Designing a nanobody against a UBX domain-containing protein

The target is a vertebrate UBX domain-containing protein, and the sequence used here may be just one domain of it. The binding site is a surface of beta strands and their neighbouring loops. Every structure and outcome below is a computational prediction, and none comes from an assay.

Target sequence: SQRDAQEKEIAEQAKREQLKQEKQQEKEALMASLAESLPPEPAAEGAEAPVTRLRVRTPQGEFLERRFLVSQPLRALITFVASRGFAQRDFKLLTTFPRRDLSVLDPDKSFEELKLFPQETLFLEARN

Starting nanobody: QVQLQESGGGLVQAGGSLRLSCAASGRTSSLLAVGWFRQAPGKEREFVTAILWDGDIINYADSVKGRFTISRDNAKNTAYLQMNSLKPEDTAVYYCAGLFLTDDGRFPPYYYWGQGTQVTVSS

Here is the predicted structure of the unmutated complex.
Amino acid sequence: SQRDAQEKEIAEQAKREQLKQEKQQEKEALMASLAESLPPEPAAEGAEAPVTRLRVRTPQGEFLERRFLVSQPLRALITFVASRGFAQRDFKLLTTFPRRDLSVLDPDKSFEELKLFPQETLFLEARN
Amino acid sequence: QVQLQESGGGLVQAGGSLRLSCAASGRTSSLLAVGWFRQAPGKEREFVTAILWDGDIINYADSVKGRFTISRDNAKNTAYLQMNSLKPEDTAVYYCAGLFLTDDGRFPPYYYWGQGTQVTVSS
């Protein structure tokens, strides 16, 4: 009876651990898929069209960096940060000087239209 | 609280140079970035440049790119604006502004501002 209760508790813990592993694998697969959907990163020099360098500070203080063509849409940046684990449903994306919340803007507008060039540093802020 | 104090302004002839300083004091551990802005008479305040407090440059306004350089000294909690090849249209009051992070990891909708320092470039 006490041995049976212990065996049931162990089985339930093993099931929880399996579910955690499955959710983590699903998250990693989504991030990889988003990364693959990004347009090619333009070269730092000699690009055929104007380039912007965008840096994003995570809440942990790390920086995510990527170059984009200025003609590309804000959605490309949103996809990039999501591919690194920072989904838009969970994080706001803010400029600094001036302070703007890019998360409420039209994601189909280009970096040129939004004046996010030739470089910019942004901050991620958790929504909760 | 963080306080910012500018210095280094003055009168200079066109083509000359000045270095502005923005000294931070108080609870500087929450200060993430410093920006420089300027306001000419009769005009709106405009962005000049900004630097992260860890030293990475954020951006330069097109009108100053190649002529102005922002930098920082960790030991002195001070940001600098080196202004070269000055033109009469650079005449303005220059302000530094600090961006800080609250204890819960959020950004308030305002900056800490310095008092401003006058830069006058004569022809």

On the target, the strands present Arg55, Arg57, Phe63, Leu94, Thr121, Phe123 and Glu125, while the loops supply Pro59, Thr96, Phe97 and Arg99. Residues are numbered sequentially along each chain, not by an antibody scheme. Each round makes substitutions in the parent, meaning the best design so far, and is compared with it.

1. True or false: L32K + G35E strengthens predicted binding. False; it gets much weaker, and no reliable complex emerges. In the parent's CDR1, Leu32 rests against the target's Arg57 and Phe123, and Gly35 grazes the target's Phe97. Lysine would bring a positive charge near an arginine, and glutamate would bring bulk and charge near an aromatic ring. Either could be responsible, and neither is kept.

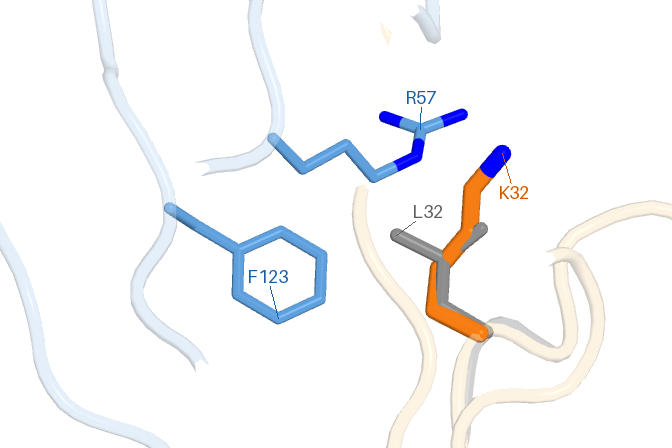
L32K beside the target's Arg57 and Phe123, with the variant laid onto the parent's pose, the old side chain gray, the new one orange and target residues blue. Here and below, any dashes link polar atoms that lie close in one sampled model; only those that persist from model to model count as bonds in the text.

2. Does A97L leave the target more firmly bound than the parent does? No, far less firmly in the prediction, which finds no dependable pose. The binder's Ala97, in CDR3, only brushes the target's Phe97, a ring already surrounded by the binder's Ala33, Phe37, Phe47 and Ala50, among others. Leucine probably overfills this pocket, so alanine stays.

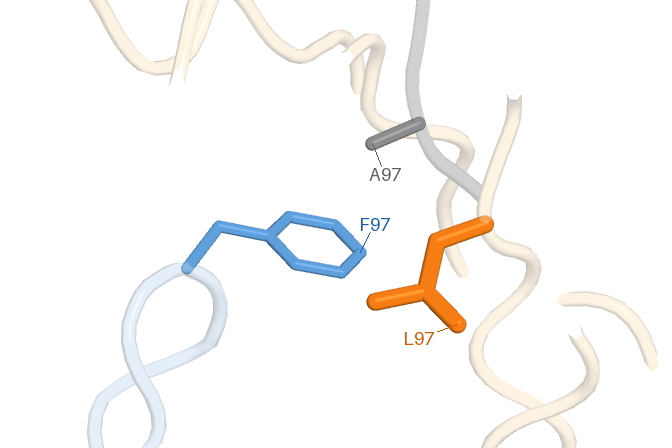
A97L with the target's Phe97.

3. Weaker or stronger: the binder with P108K? Weaker, as modelled. In CDR3, Pro108 hardly reaches the target's Arg99, whereas lysine lies against the target's Glu125. The binder's Phe107 gains contact with the target's Pro59, but its Leu52, Ile58 and Arg106 lose packing on the target's Phe123, Phe97 and Glu125, respectively. The gains apparently fail to cover these losses, and the parent stands.

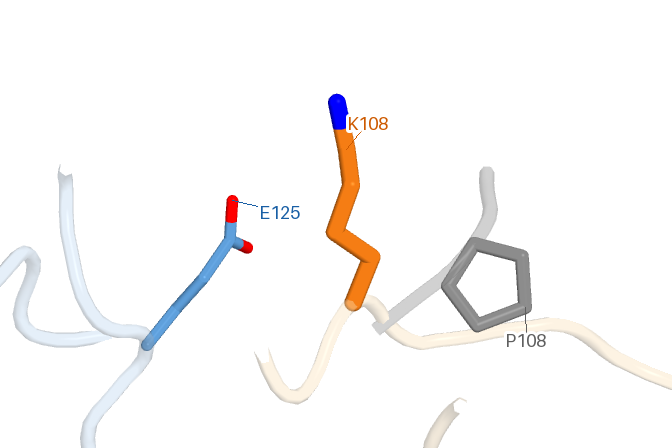
P108K and the target's Glu125, with the parent laid onto the new pose.

4. True or false: L32V improves predicted binding. False; it is essentially unchanged. The shorter valine gives up leucine's contacts with the target's Arg57 and Phe123, and the binder's Leu99 loses its packing on the target's Phe97 and Phe123. The contacts do not explain why this costs so little, though it suggests that leucine is not essential at position 32. With nothing gained, the parent is retained.

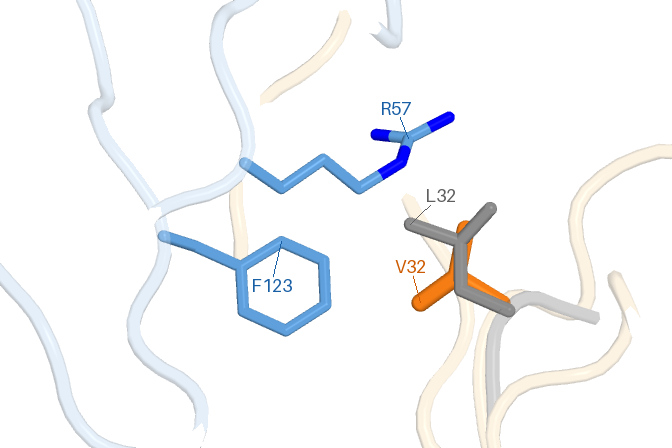
L32V with the target's Arg57 and Phe123.

5. Would F107L + P108L give a firmer hold on the target? No, the computed hold is less firm. The binder's Phe107 packs against the target's Leu94 and Phe123, and its backbone hydrogen-bonds to the target's Arg99 and Glu125. Leu107 keeps only the links to Phe123 and Glu125, while Leu108 makes no lasting contact. Leucine may cover this patch less well than a ring, but the two effects cannot be separated. Both substitutions are dropped.

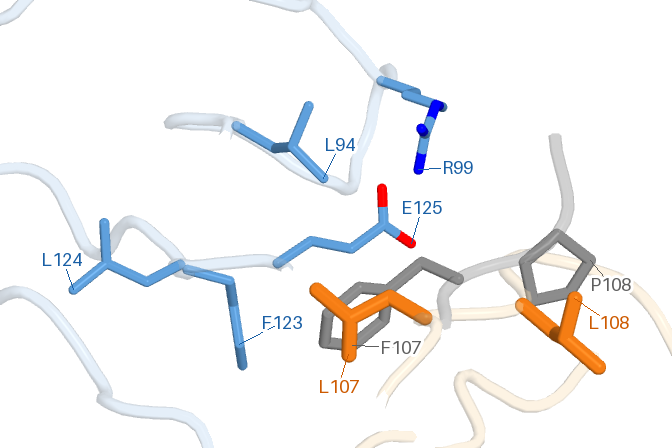
F107L + P108L near the target's Leu94, Arg99, Phe123 and Glu125.

6. Is the binder weaker or stronger with L99I + P108R + Y111E? It is predicted to be far weaker, with no convincing pose. The parent's Leu99 packs on the target's Thr96, Phe97 and Phe123. Its Tyr111 also lies on Phe97 and hydrogen-bonds to the target backbone at Thr96 and Arg99. Trading that ring for a short acid is a plausible cause, although the other two CDR3 changes may contribute. The parent is unchanged.

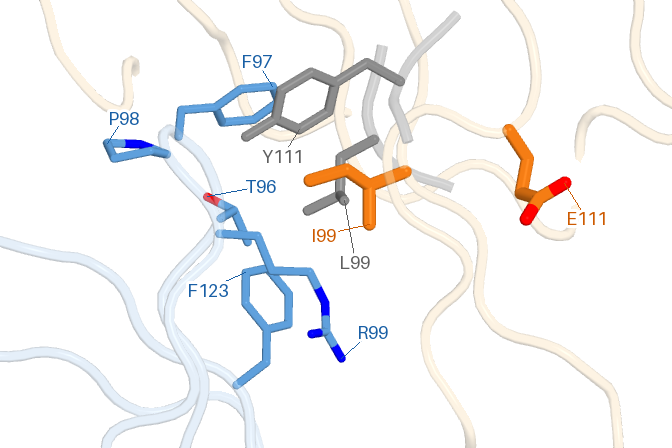
L99I and Y111E with the target's Thr96, Phe97, Arg99 and Phe123.

7. True or false: V34L + N59R + G105D tightens the modelled interaction. False; it weakens greatly, and no trustworthy complex forms. The binder's Asn59, in CDR2, hydrogen-bonds to the target's Glu120 and the backbone of Gln119. Its Val34 and Gly105 merely skim the target's Phe97 and Glu125, respectively. Arginine could disrupt the short-range bonds, or aspartate could repel Glu125, but no single cause is established. All three are discarded.

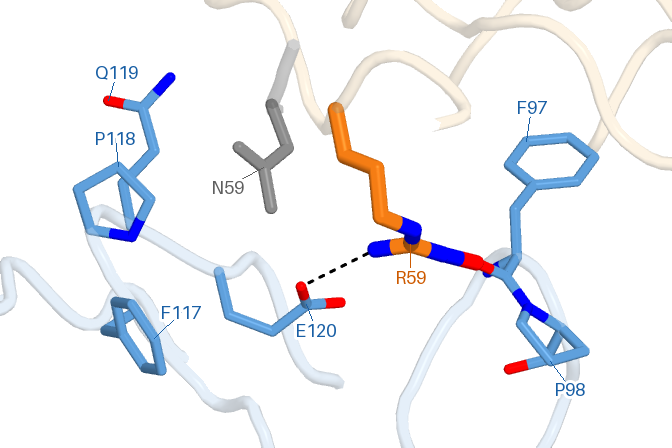
N59R near the target's Phe97, Gln119 and Glu120.

8. Does G105R + R106L bind more firmly than the parent? No, much less firmly by the prediction, which cannot place the binder with confidence. The parent's Arg106, in CDR3, forms a salt bridge with the target's Glu125 and a hydrogen bond to the backbone of Ala126. Leucine's side chain can do neither, and an arginine one position earlier does not appear to compensate. The parent stays.

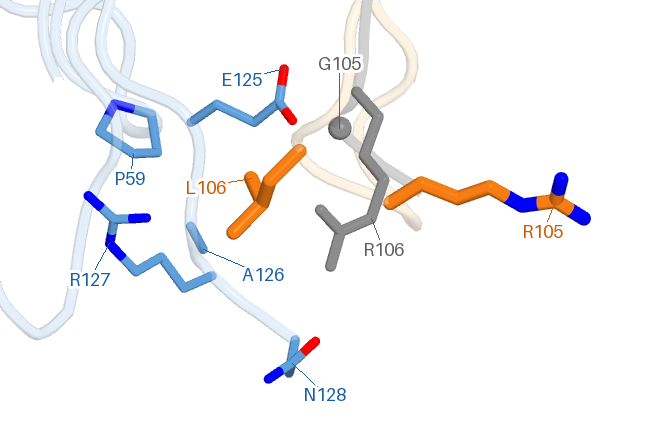
G105R + R106L near the target's Glu125, Ala126 and Arg127.

9. Weaker or stronger: the binder with F107Y + P108R? Neither; predicted binding is about the same. Tyr107 keeps a ring on the target's Phe123 and adds hydrogen bonds to the target's Arg57 and Leu124 backbone, but lets go of Leu94 and Arg99. The new Arg108 finds no steady partner, and the binder's Leu52 and Ile58 lose some packing. Gains and losses seem to cancel, so the pair is not adopted.

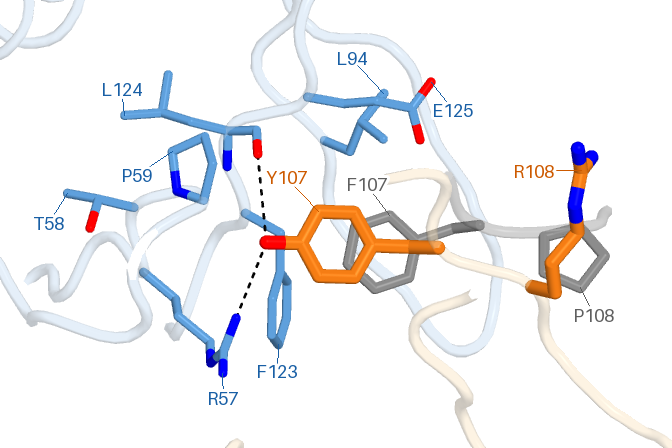
F107Y + P108R with the target's Arg57, Leu94, Phe123, Leu124 and Glu125.

10. True or false: R106W strengthens predicted binding. False; it falls sharply, leaving no credible pose. Tryptophan is bulky and uncharged, so it cannot reproduce arginine's salt bridge to the target's Glu125. Together with round 8, this suggests that the parent's CDR3 relies on the charge or reach of Arg106, which is kept.

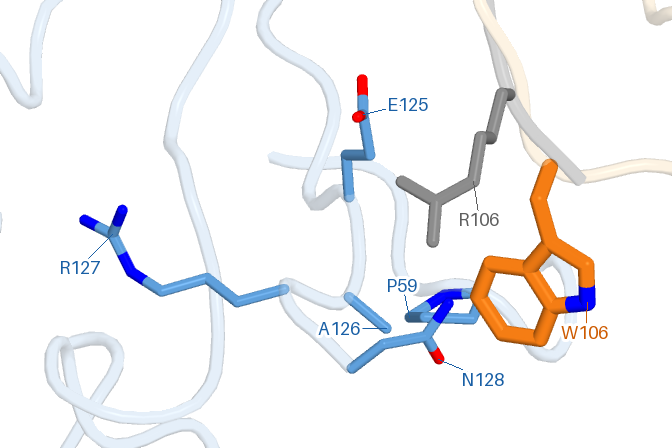
R106W near the target's Pro59, Glu125 and Ala126.

11. Is the target held more firmly with L52I + L99H? Yes, more firmly in the model. In CDR2, Ile52 keeps leucine's contacts with the target's Thr121 and Phe123 but leaves Phe63. His99 still packs on the target's Thr96 and Phe97, exchanges Phe123 for Arg99, and adds a hydrogen bond to Thr96. The binder's Ala97 now packs on the target's Phe97, and its Asp56 gains a salt bridge to the target's Arg53, although its Ile58 loses contacts. A flat ring may suit position 99, but the credit belongs to the pair, which forms the new parent.

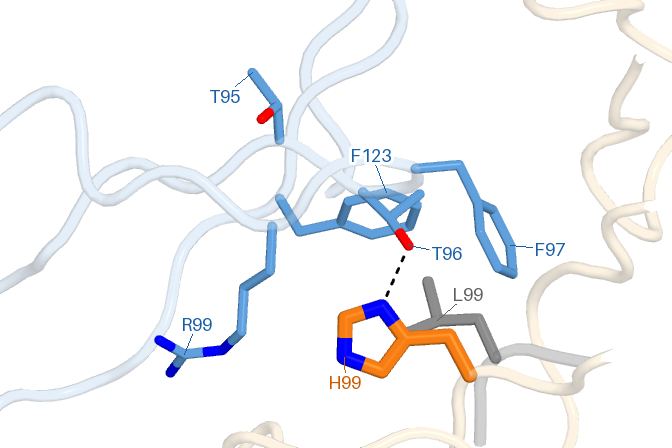
L99H with the target's Thr96, Phe97, Arg99 and Phe123.

12. Weaker or stronger: the binder with D54T + G105R + Y111E? Much weaker, according to the prediction, and without a settled pose. The parent's Asp54, in CDR2, forms a salt bridge with the target's Arg55 and touches Phe63, and threonine removes its charge. Glutamate again takes the ring of the binder's Tyr111 off the target's Phe97, while arginine replaces a flexible glycine near the target's Glu125. Any of these could hurt, and none is carried forward.

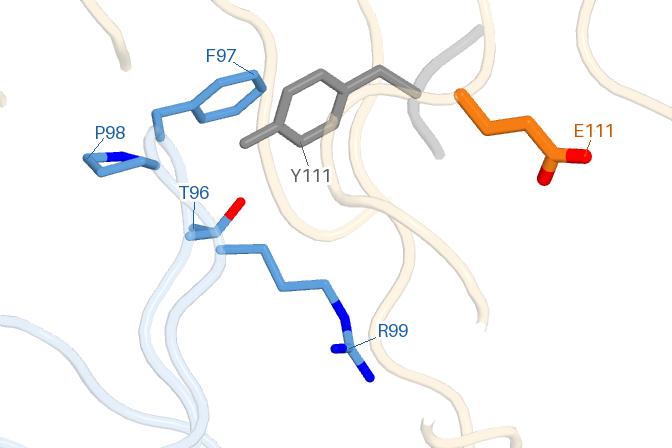
Y111E near the target's Thr96, Phe97 and Arg99, with the variant laid onto the parent's pose.

13. True or false: P108K improves predicted binding in this newer parent. False; it gets far weaker. Lysine again reaches the target's Glu125, but the backbone hydrogen bonds from binder positions 107 and 108 to the target's Arg99 both disappear, as does the binder's salt bridge to the target's Arg53. Proline may help hold this version of the loop against Arg99, and it remains in the parent.

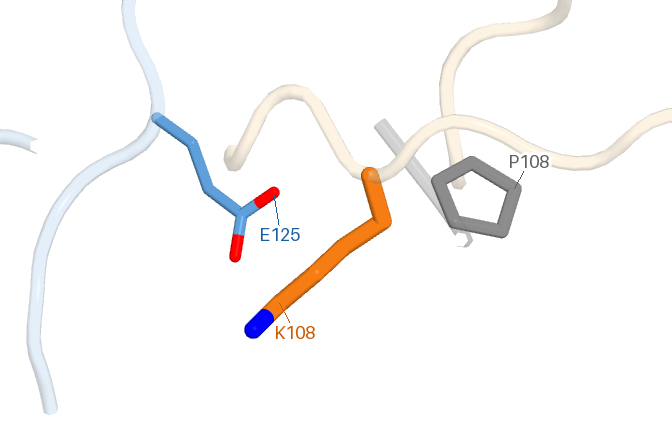
P108K and the target's Glu125, with the parent laid onto the new pose.

14. Does F107K + P108K + P109H grip the target more firmly than the parent does? Yes, the computed grip is firmer, and the pose shifts. His109 takes over the former role of Phe107, packing on the target's Leu94 and Phe123 and making backbone hydrogen bonds to the target's Arg99 and Glu125. Lys108 lies on Glu125 and bonds to the target's Ala126 backbone, much as the binder's Arg106 did at the start, while Lys107 makes only glancing contact. The binder's Asp54 gains a salt bridge to the target's Arg57, though its Leu32, Ala33 and Ala50 lose packing. The loop seems to have slid by two residues, which could explain why P108K works here but not alone. All three enter the parent.

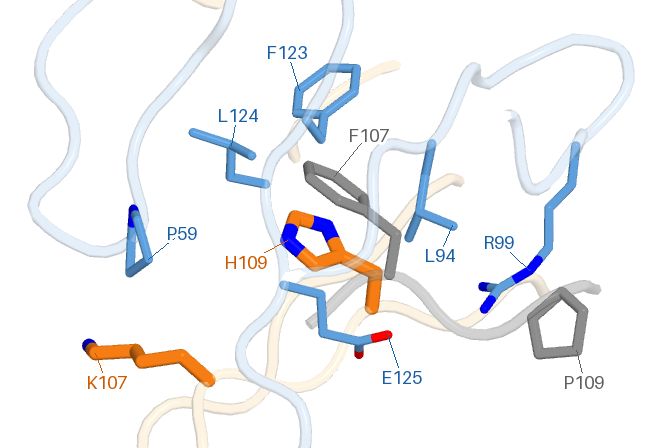
F107K and P109H with the target's Pro59, Leu94, Arg99, Phe123 and Glu125, the parent laid onto the new pose.

15. Weaker or stronger: the binder with H99F? Stronger, as predicted. Phenylalanine gives up histidine's hydrogen bond to the target's Thr96 but packs on the same Thr96, Phe97 and Phe123. The binder's Phe47 and Ala50 close in on the target's Phe97, and its Leu32 returns to the target's Arg57, although its Tyr111 loses hydrogen bonds. Between two target phenylalanines, a nonpolar ring appears to be worth more than polar bonding. This variant becomes the parent.

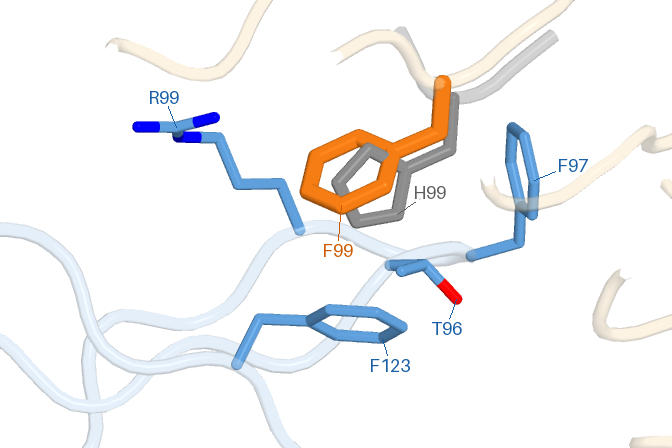
H99F with the target's Thr96, Phe97, Arg99 and Phe123.

16. True or false: F99I + Y111E strengthens modelled binding. False; it is much weaker. Ile99 touches the same target residues as phenylalanine. Glu111, however, barely reaches the target's Thr96, Phe97 and Arg99, where tyrosine packed on all three and bonded to the Thr96 backbone. This points toward the lost tyrosine, though Y111E is not isolated and isoleucine may also fit less well. Both rings stay.

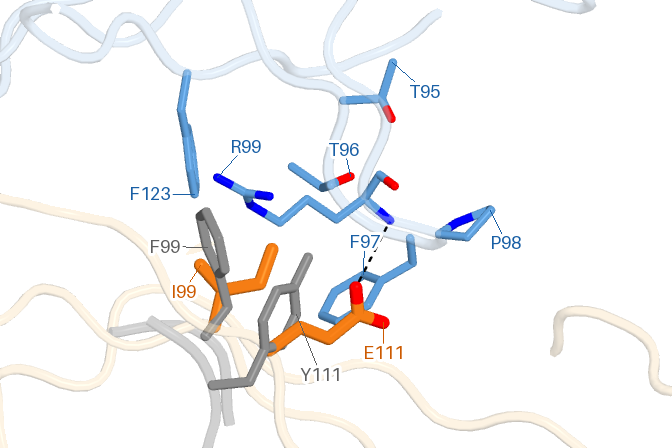
F99I + Y111E with the target's Thr96, Phe97, Arg99 and Phe123.

17. Would L32N leave the target more firmly bound? No, less firmly in the prediction. Asparagine still touches the target's Phe123 and replaces leucine's packing on the target's Arg57 with a hydrogen bond. Since valine was tolerated in an earlier parent, the likelier cost is a polar group beside an aromatic ring, more than the shorter side chain. Leucine is kept.

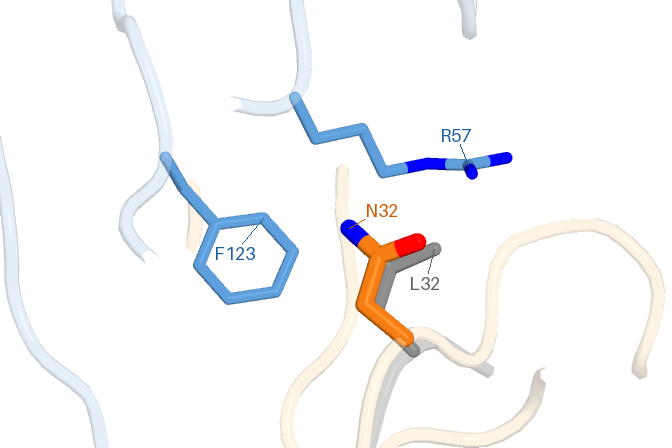
L32N with the target's Arg57 and Phe123.

The best design overall comes from round 15 and carries L52I + L99F + F107K + P108K + P109H relative to the start. It is predicted to bind far better than the starting nanobody, and its interface is modelled with confidence.

Final nanobody: QVQLQESGGGLVQAGGSLRLSCAASGRTSSLLAVGWFRQAPGKEREFVTAIIWDGDIINYADSVKGRFTISRDNAKNTAYLQMNSLKPEDTAVYYCAGFFLTDDGRKKHYYYWGQGTQVTVSS

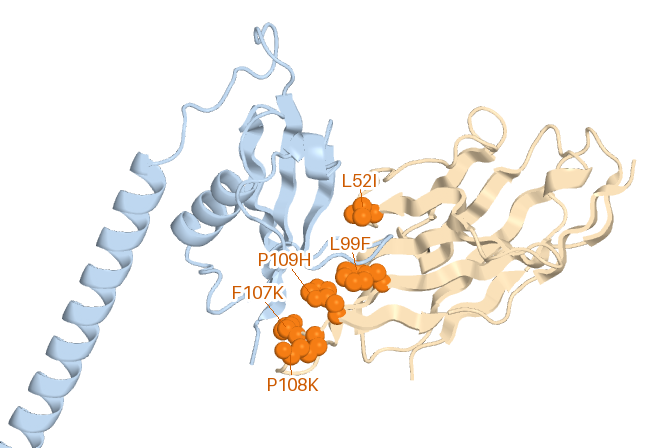
The whole final complex, with the target pale blue, the binder pale orange and the side chains that differ from the start as orange spheres.

The predictions favor a binder that encloses the target's Phe97 and covers its Phe123. Around Phe97, that means keeping the binder's framework Phe37 and Phe47, small side chains at 50 and 97, a nonpolar ring at 99 and tyrosine at 111. Over the target's Leu94 and Phe123, they favor a CDR3 ring whose backbone can bond to the target's Glu125, with a long basic side chain just before it. His109 and Lys108 fill these roles in the final design, as Phe107 and Arg106 did at the start. At the edges, the binder's Leu32 and Ile52 supply nonpolar contact with the target's Arg57 and Thr121, respectively.

The predictions argue against extra bulk at binder position 97, a polar side chain at 32, and lysine at 108 without the neighbouring loop changes. They also disfavor replacing Arg106 in the original loop. Glutamate at 111 and changes to Gly105 appear only in designs predicted to bind far worse, though always alongside other substitutions.